The target is the protein annotated as "transposase and inactivated derivative" from Candidatus Scalindua japonica.

Target sequence (possibly a single domain): MPFIRKRPLIILNREEKSYLQELSRSRTETAQRVERSKIILLYSEGVSVSAIARQLQTNRPKIERCVDKVLQLGVVVALQDYQEKASRRPLLKKL

Starting minibinder sequence: MLREIFETAERISNLIEELAETTGEKIDPAAIANLYGVLDYFLGVVRRVRDGRLSPAAKREFYRLYLNNFKSFEKAVQEKLEAQ

None of these binders has been made or tested, and all structures and binding outcomes are computed predictions.

## Round 1: Asp28Asn

Asp28Asn ties in predicted binding with the parent sequence, here the starting design. Binder position 28 lies in a loop, and neither side chain holds a steady contact with the target. Elsewhere, binder Leu54 meets target Leu91 and binder Glu82 pairs with target Arg14, without evident benefit. The replacement is not kept.

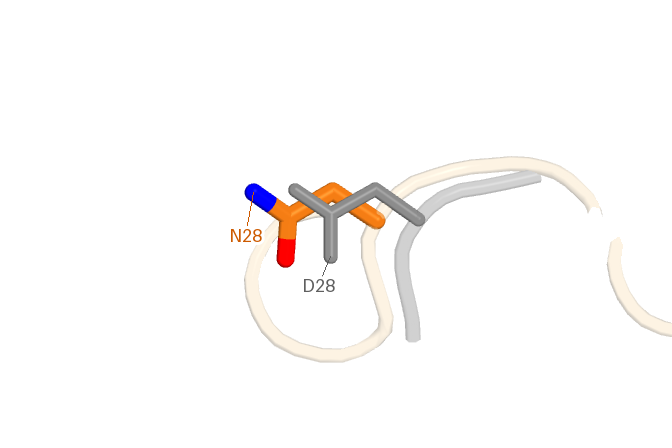
Asp28Asn is shown with the old side chain in gray and the new one in orange; target residues, blue in the close-ups, are too distant to appear here. Throughout, dashed lines are the polar contacts of just the one model drawn; only those that persist from model to model count as bonds in the text.

## Round 2: Tyr66Ala

The Tyr66Ala variant is predicted to bind far more tightly than the parent sequence. On binder helix 3, the tyrosine hydrogen-bonds to the backbone of target Leu71 and rests against target Gln72, whereas alanine makes no lasting contact. However, binder Val45, Leu54 and Phe62 now reach target Gln72, Leu91 and Leu95, respectively, suggesting that the bulky ring obstructs a better overall fit. This variant becomes the parent sequence.

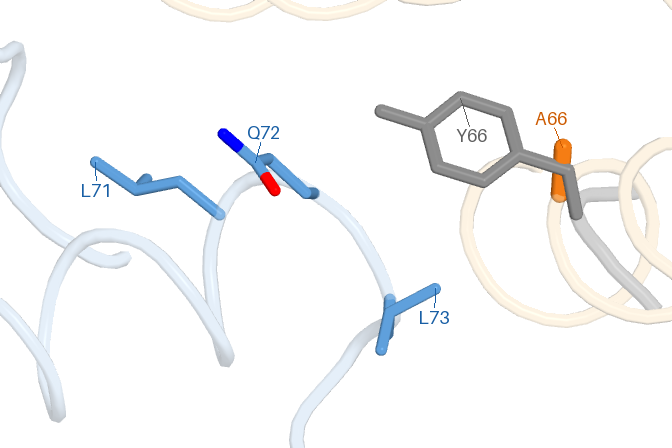
Tyr66Ala is shown beside target Leu71, Gln72 and Leu73.

## Round 3: Ala76Ser/Glu79Ser

Modelling of Ala76Ser/Glu79Ser indicates severely impaired binding. In the parent sequence, both helix 3 residues touch target Asn13, and Glu79 holds target Arg14 through packing, a salt bridge and a hydrogen bond to its backbone. The variant cannot be placed reliably on the target. Serine lacks the reach and charge of glutamate, but either replacement could be responsible, and both are discarded.

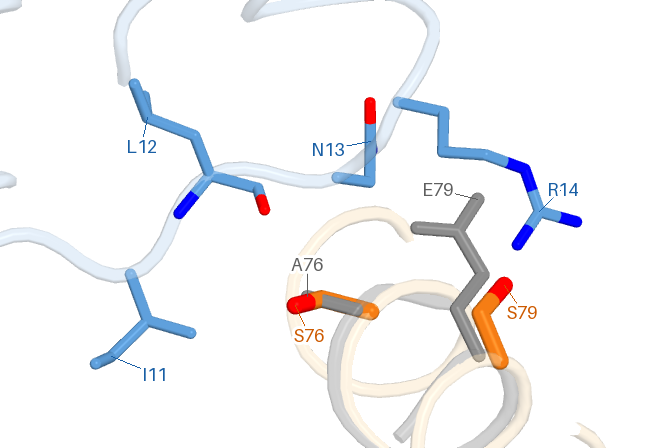
Ala76Ser/Glu79Ser is overlaid on the earlier design's pose, near target Ile11, Leu12, Asn13 and Arg14.

## Round 4: Asn69Gly

Between Asn69Gly and the parent sequence, the predicted advantage lies heavily with the parent, which is retained. Binder Asn69, on helix 3, sits against target Leu73 and Gly74, while the glycine variant has no dependable bound arrangement. Glycine removes the side chain and tends to destabilize helices, and either effect could explain the loss.

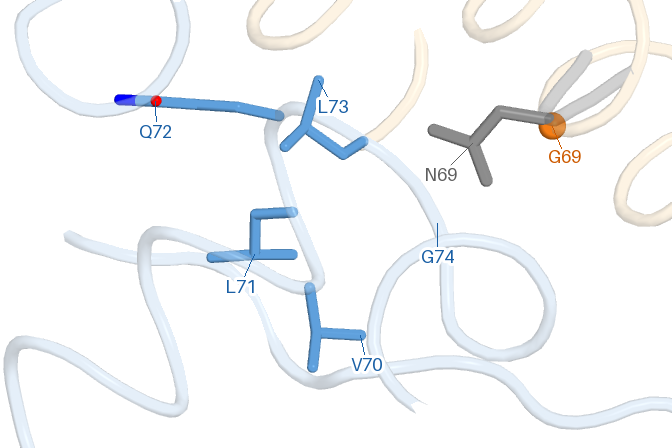
Asn69Gly is superimposed on the earlier design's pose, alongside target Val70 through Gly74.

## Round 5: Asp28Asn/Gly37Ala

The Asp28Asn/Gly37Ala variant is expected to bind more tightly than the parent sequence. Binder residue 28 stays clear of the target. On helix 2, Ala37 grazes target Pro8 where glycine has no steady contact, and binder Asn69 gains a hydrogen bond to the backbone of target Leu71. Given the earlier tie for Asp28Asn, alanine is the likelier contributor, perhaps by steadying the helix, although it is not tried alone. Both replacements are carried forward.

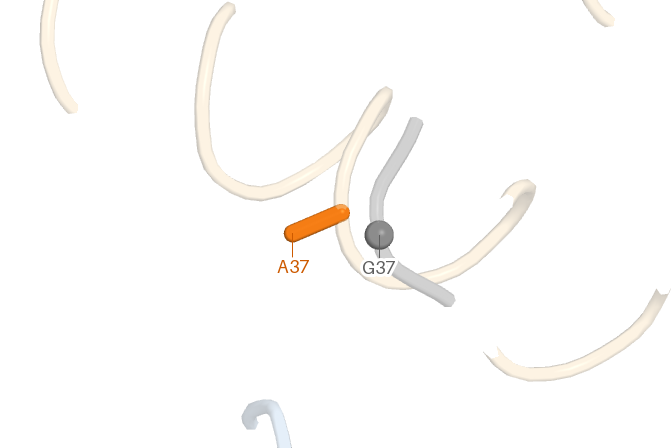
Gly37Ala is shown, with no target residue near enough to be drawn.

## Round 6: Phe73Ile

For Phe73Ile, the prediction is greatly weakened binding. The phenylalanine on binder helix 3 lies against target Ile11, a contact the shorter isoleucine does not sustain. Binder Val38 now touches Ile11, but binder Asn69 loses its hydrogen bond to target Leu71, and binder Ser72 changes how it bonds to target Asn13. The ring's reach appears to help seat this helix. The parent sequence stands.

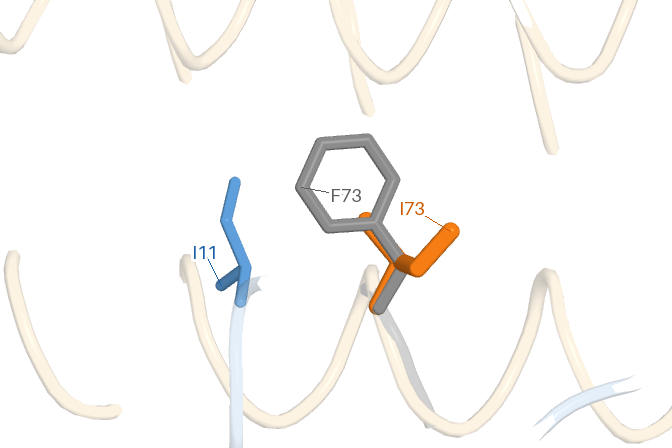
Phe73Ile is shown next to target Ile11.

## Round 7: Glu25Gly/Phe42Met

Against the parent sequence, Glu25Gly/Phe42Met has the advantage in predicted binding. Binder loop position 25 has no steady target contact in either form, and on helix 2, Met42 only brushes target Leu71, against which phenylalanine packs. The flexible side chain may let its neighbours settle: binder Ala37 closes onto target Pro8, and binder Tyr41 hydrogen-bonds to target Asp68. Binder Glu79 also gains a salt bridge to target Arg14, while binder Leu65 and Ser72 release target Leu73 and Glu16, respectively. Neither replacement can be credited alone, and both enter the parent sequence.

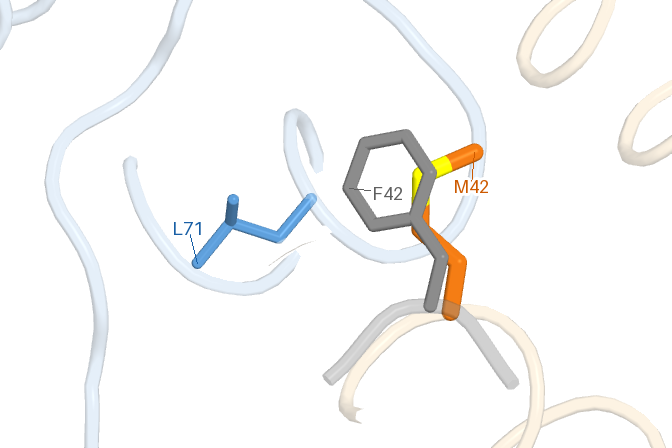
Phe42Met is shown beside target Leu71.

## Round 8: Glu79Met

The Glu79Met variant is computed to bind far less tightly than the parent sequence. Methionine still lies against target Asn13 and Arg14, but forms neither the salt bridge with Arg14 nor the hydrogen bond to its backbone. Binder Glu82 also loses its salt bridge to that arginine. The remaining packing apparently cannot make up for these polar interactions, and glutamate stays.

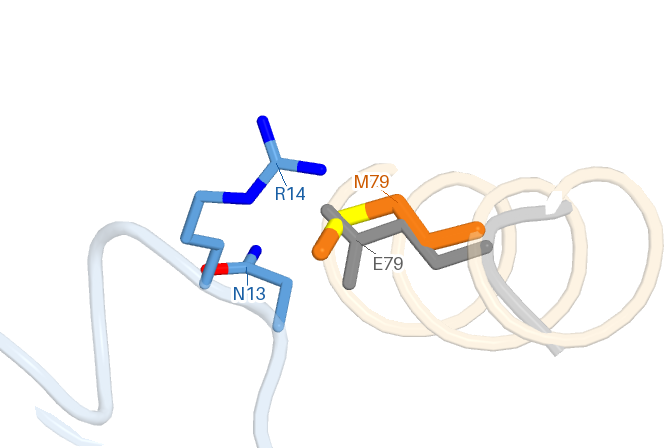
Glu79Met is shown with target Asn13 and Arg14.

## Round 9: Leu35Ile

Modelling of Leu35Ile indicates essentially unaltered binding. Both isomers contact target Ile11 from binder helix 2, which suggests that this hydrophobic contact tolerates a change in branching. The parent sequence keeps leucine.

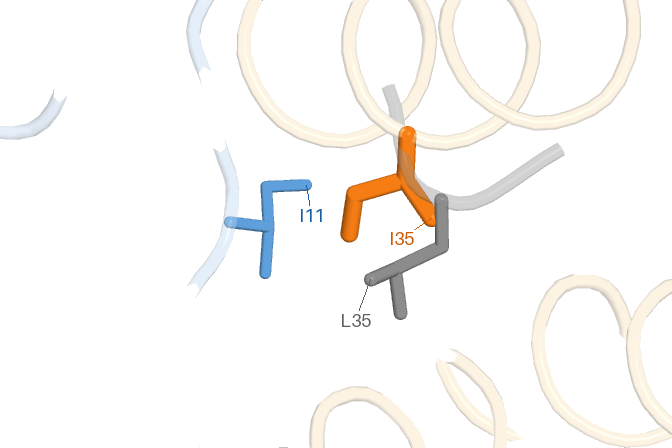
Leu35Ile is shown alongside target Ile11.

## Round 10: Tyr41Phe/Ser72Leu

For Tyr41Phe/Ser72Leu versus the parent sequence, predicted binding favors the parent. On binder helix 2, Phe41 preserves the packing against target Pro8, Leu71 and Gln72 but lacks the hydroxyl that bonds to target Asp68. On helix 3, Leu72 touches target Glu16, and the serine's backbone hydrogen bond to target Asn13 disappears. Binder Asn69 also switches a hydrogen bond from target Val70 to Gly74. Lost polar contacts at either site may account for the decline, and neither replacement is kept.

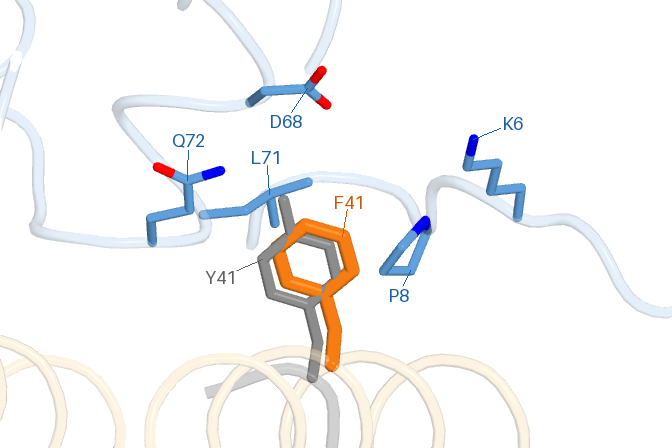
Tyr41Phe is shown among target Lys6, Pro8, Asp68, Leu71 and Gln72.

## Round 11: Ser72Arg/Lys75Ala

The Ser72Arg/Lys75Ala variant is predicted to bind less tightly than the parent sequence. Binder Arg72 trades the bond to target Asn13 for a salt bridge with target Glu16 and a hydrogen bond to the backbone of target Ile11. One helical turn away, Ala75 gives up the lysine's packing against target Asn13 and its salt bridge with target Glu15. Contacts also shift around binder Asn69, and binder Leu65 leaves target Val77. The gains seem not to cover the losses, and the pair is dropped.

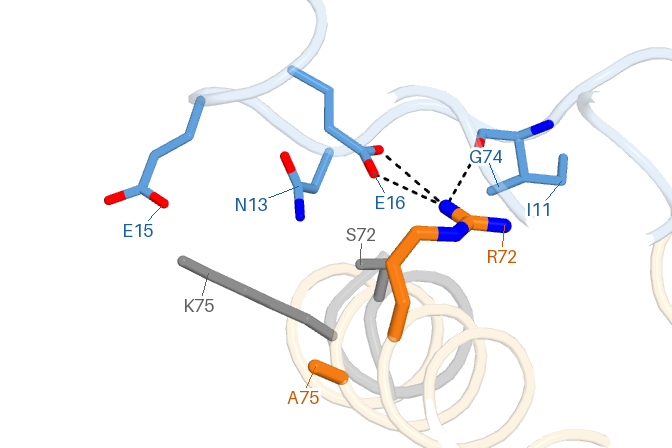
Ser72Arg/Lys75Ala is shown with target Ile11, Asn13, Glu15, Glu16 and Gly74.

## Round 12: Ala37Ser/Asn69Ser

The computed result for Ala37Ser/Asn69Ser is impaired binding. Binder Ser37 still meets target Pro8. Binder Asn69 hydrogen-bonds to the backbone of target Val70 and Leu71 and touches Leu73 and Gly74, whereas Ser69 retains only the Leu73 contact. Serine is probably too short to reach that backbone, although a cost at position 37 cannot be excluded. The parent sequence is unchanged.

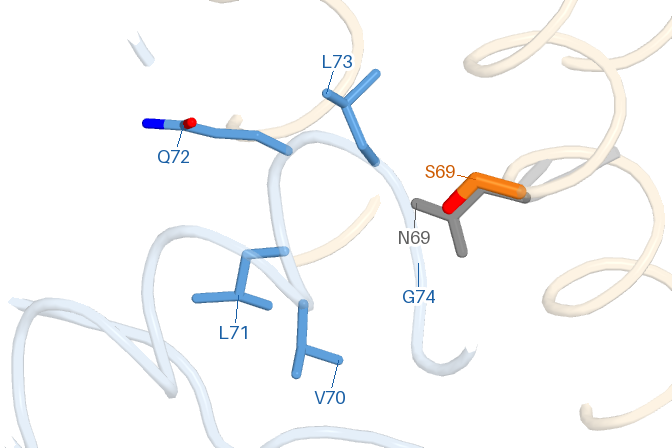
Asn69Ser is shown against target Val70 through Gly74.

## Round 13: Phe62Leu/Phe73Trp

Set against Phe62Leu/Phe73Trp, the parent sequence holds the predicted advantage and is retained. On binder helix 3, Leu62 keeps the contacts with target Leu73 and Leu91 and adds Leu95, while binder Leu65 also reaches Leu73. Trp73 still covers target Ile11, but binder Leu35 loses contact with it. The larger ring may crowd this site, though the contacts do not clearly explain the result.

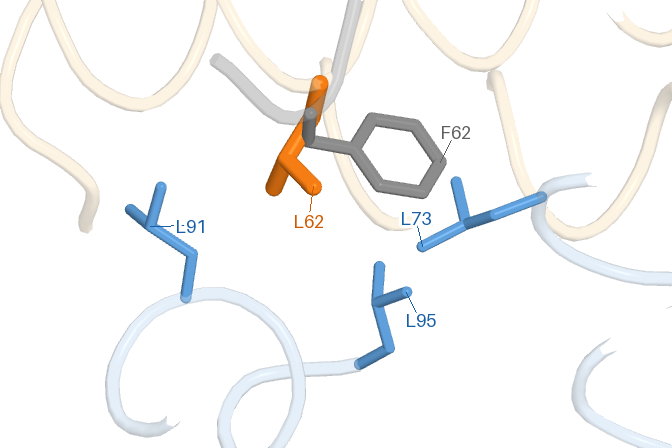
Phe62Leu is shown with target Leu73, Leu91 and Leu95.

## Round 14: Asn34Ile/Ser72Thr

The Asn34Ile/Ser72Thr variant is expected to bind much less tightly than the parent sequence. On binder helix 2, Asn34 lies against target Pro8 and Leu9 and hydrogen-bonds to the Leu9 backbone, while binder Ser72 bonds to target Asn13. The variant's placement is too uncertain to assign contacts. Isoleucine cannot replace the amide's hydrogen bond, and both new residues are beta-branched, which may fit these helical sites poorly. Both are rejected.

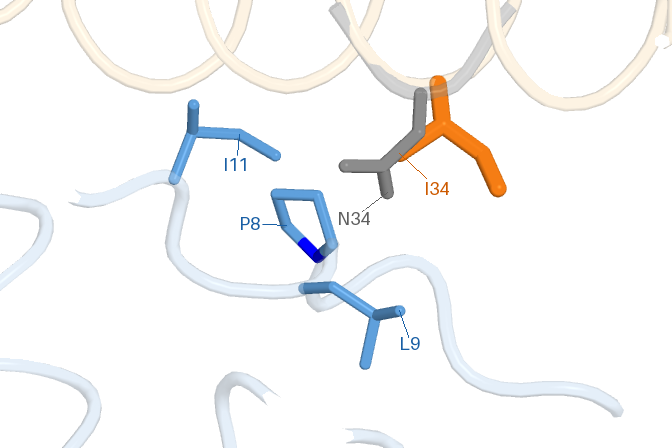
Asn34Ile is overlaid on the earlier design's pose, near target Pro8, Leu9 and Ile11.

## Round 15: Glu79Trp

Modelled binding for Glu79Trp is about the same as for the parent sequence. Tryptophan forfeits the polar bonds to target Arg14 but spreads across target Asn13, Arg14 and Lys17. Binder Ala37 and Lys75 lose their respective links to target Pro8 and Glu15, and binder Arg48 approaches the like-charged target Arg5. Broader packing may compensate, and, unlike with methionine, the salt bridge from binder Glu82 survives. The replacement is not adopted.

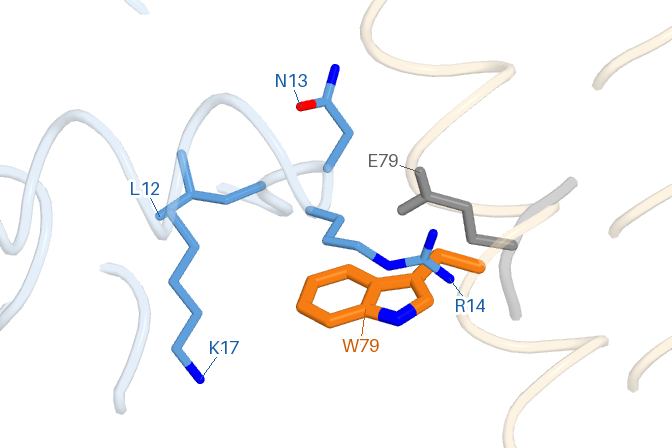
Glu79Trp is shown beside target Leu12, Asn13, Arg14 and Lys17.

## Round 16: Ala76Leu

Comparing Ala76Leu with the parent sequence gives the parent a large predicted advantage. Alanine touches only target Asn13, while leucine also reaches target Ile11 and Leu12. Along the same helix, however, binder Ser72 and Asn69 lose their hydrogen bonds to target Asn13 and Val70, respectively, and binder Leu65 parts from target Val77. The added bulk probably wedges helix 3 away from the surface, and alanine is kept.

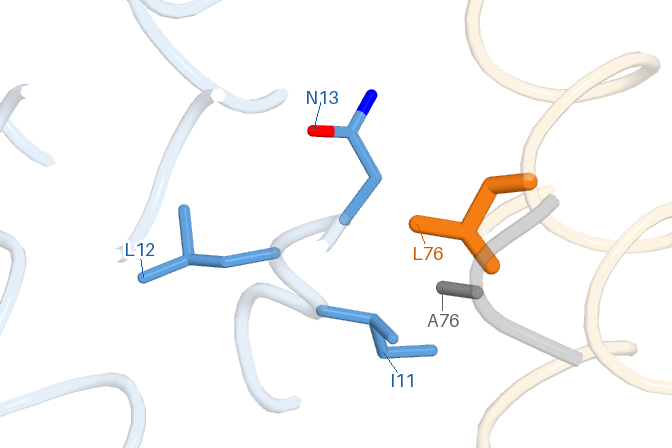
Ala76Leu is shown next to target Ile11, Leu12 and Asn13.

## Round 17: Glu61Leu/Glu79Tyr

The Glu61Leu/Glu79Tyr variant is predicted to bind far more weakly than the parent sequence. On binder helix 3, Leu61 skims target Arg89, where glutamate has no steady contact. Tyr79 keeps only the packing against target Arg14, losing the polar bonds to it and the contact with target Asn13. Binder Ser72 loses its hydrogen bond and Glu82 its salt bridge. The pattern resembles Glu79Met, although Glu61Leu may share responsibility. Neither is carried forward.

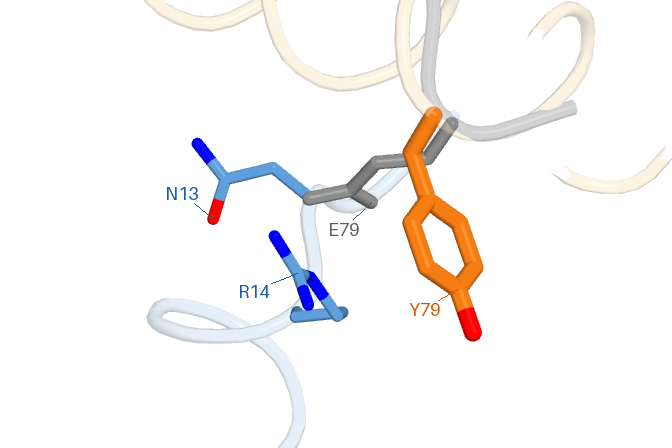
Glu79Tyr is shown with target Asn13 and Arg14.

## Round 18: Val38Trp/Asn69Trp

For Val38Trp/Asn69Trp, the prediction is sharply impaired binding. In the parent sequence, Val38 on helix 2 rests against target Pro8, and Asn69 bonds to the backbone of target Val70 and Leu71. No trustworthy complex emerges for the variant. Tryptophan may be too large for either site, and it removes the amide at position 69. The parent sequence stands.

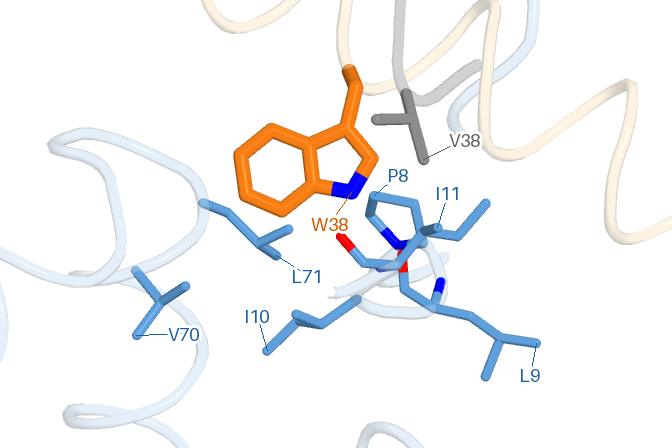
Val38Trp is superimposed on the earlier design's pose, among target Pro8 through Ile11, Val70 and Leu71.

## Final design and target preferences

The best design is the round 7 variant, which carries Glu25Gly/Asp28Asn/Gly37Ala/Phe42Met/Tyr66Ala. Its interface is modelled with confidence, and its predicted binding is far better than that of the starting design.

Final sequence: MLREIFETAERISNLIEELAETTGGKINPAAIANLYAVLDYMLGVVRRVRDGRLSPAAKREFYRLALNNFKSFEKAVQEKLEAQ

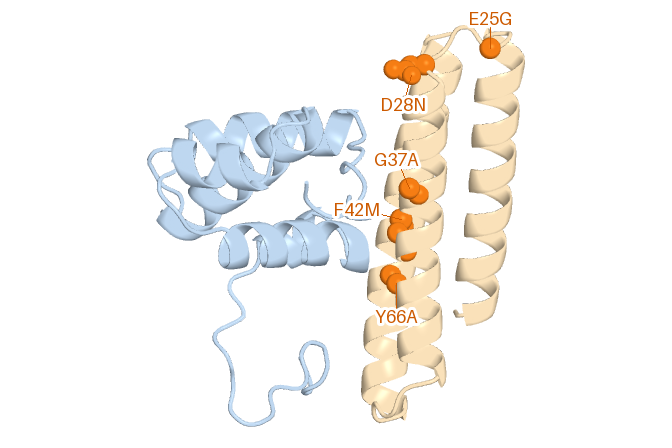
The final complex is shown with the target in pale blue, the binder in pale orange and the side chains that differ from the start as orange spheres.

The predictions favor a binder whose helices 2 and 3 combine hydrophobic packing with well-placed polar groups. Binder Ala37, Val38 and Tyr41 surround target Pro8, and binder Phe62 and Leu65 cover target Leu73, Val77 and Leu91. Target Ile11 is best served by phenylalanine at binder position 73, with leucine or isoleucine at 35. Asparagines at binder positions 34 and 69 bond to the target backbone, and the Tyr41 hydroxyl reaches target Asp68. Binder Ser72 and Lys75 engage target Asn13 and Glu15, while binder Glu79 and Glu82 complement target Arg14. The evidence for positions 34, 37, 38, 41, 62, 72 and 75 comes from paired replacements, and that for 65 and 82 from contacts alone.

Alanine is favored at binder positions 66 and 76, even though the larger residues tried there touch more of the target. The predictions argue against removing the amide at 69, exchanging the ring at 73 for isoleucine, or adding bulk at 76. They also disfavor giving up glutamate at 79, where only tryptophan, among the replacements tried, holds level.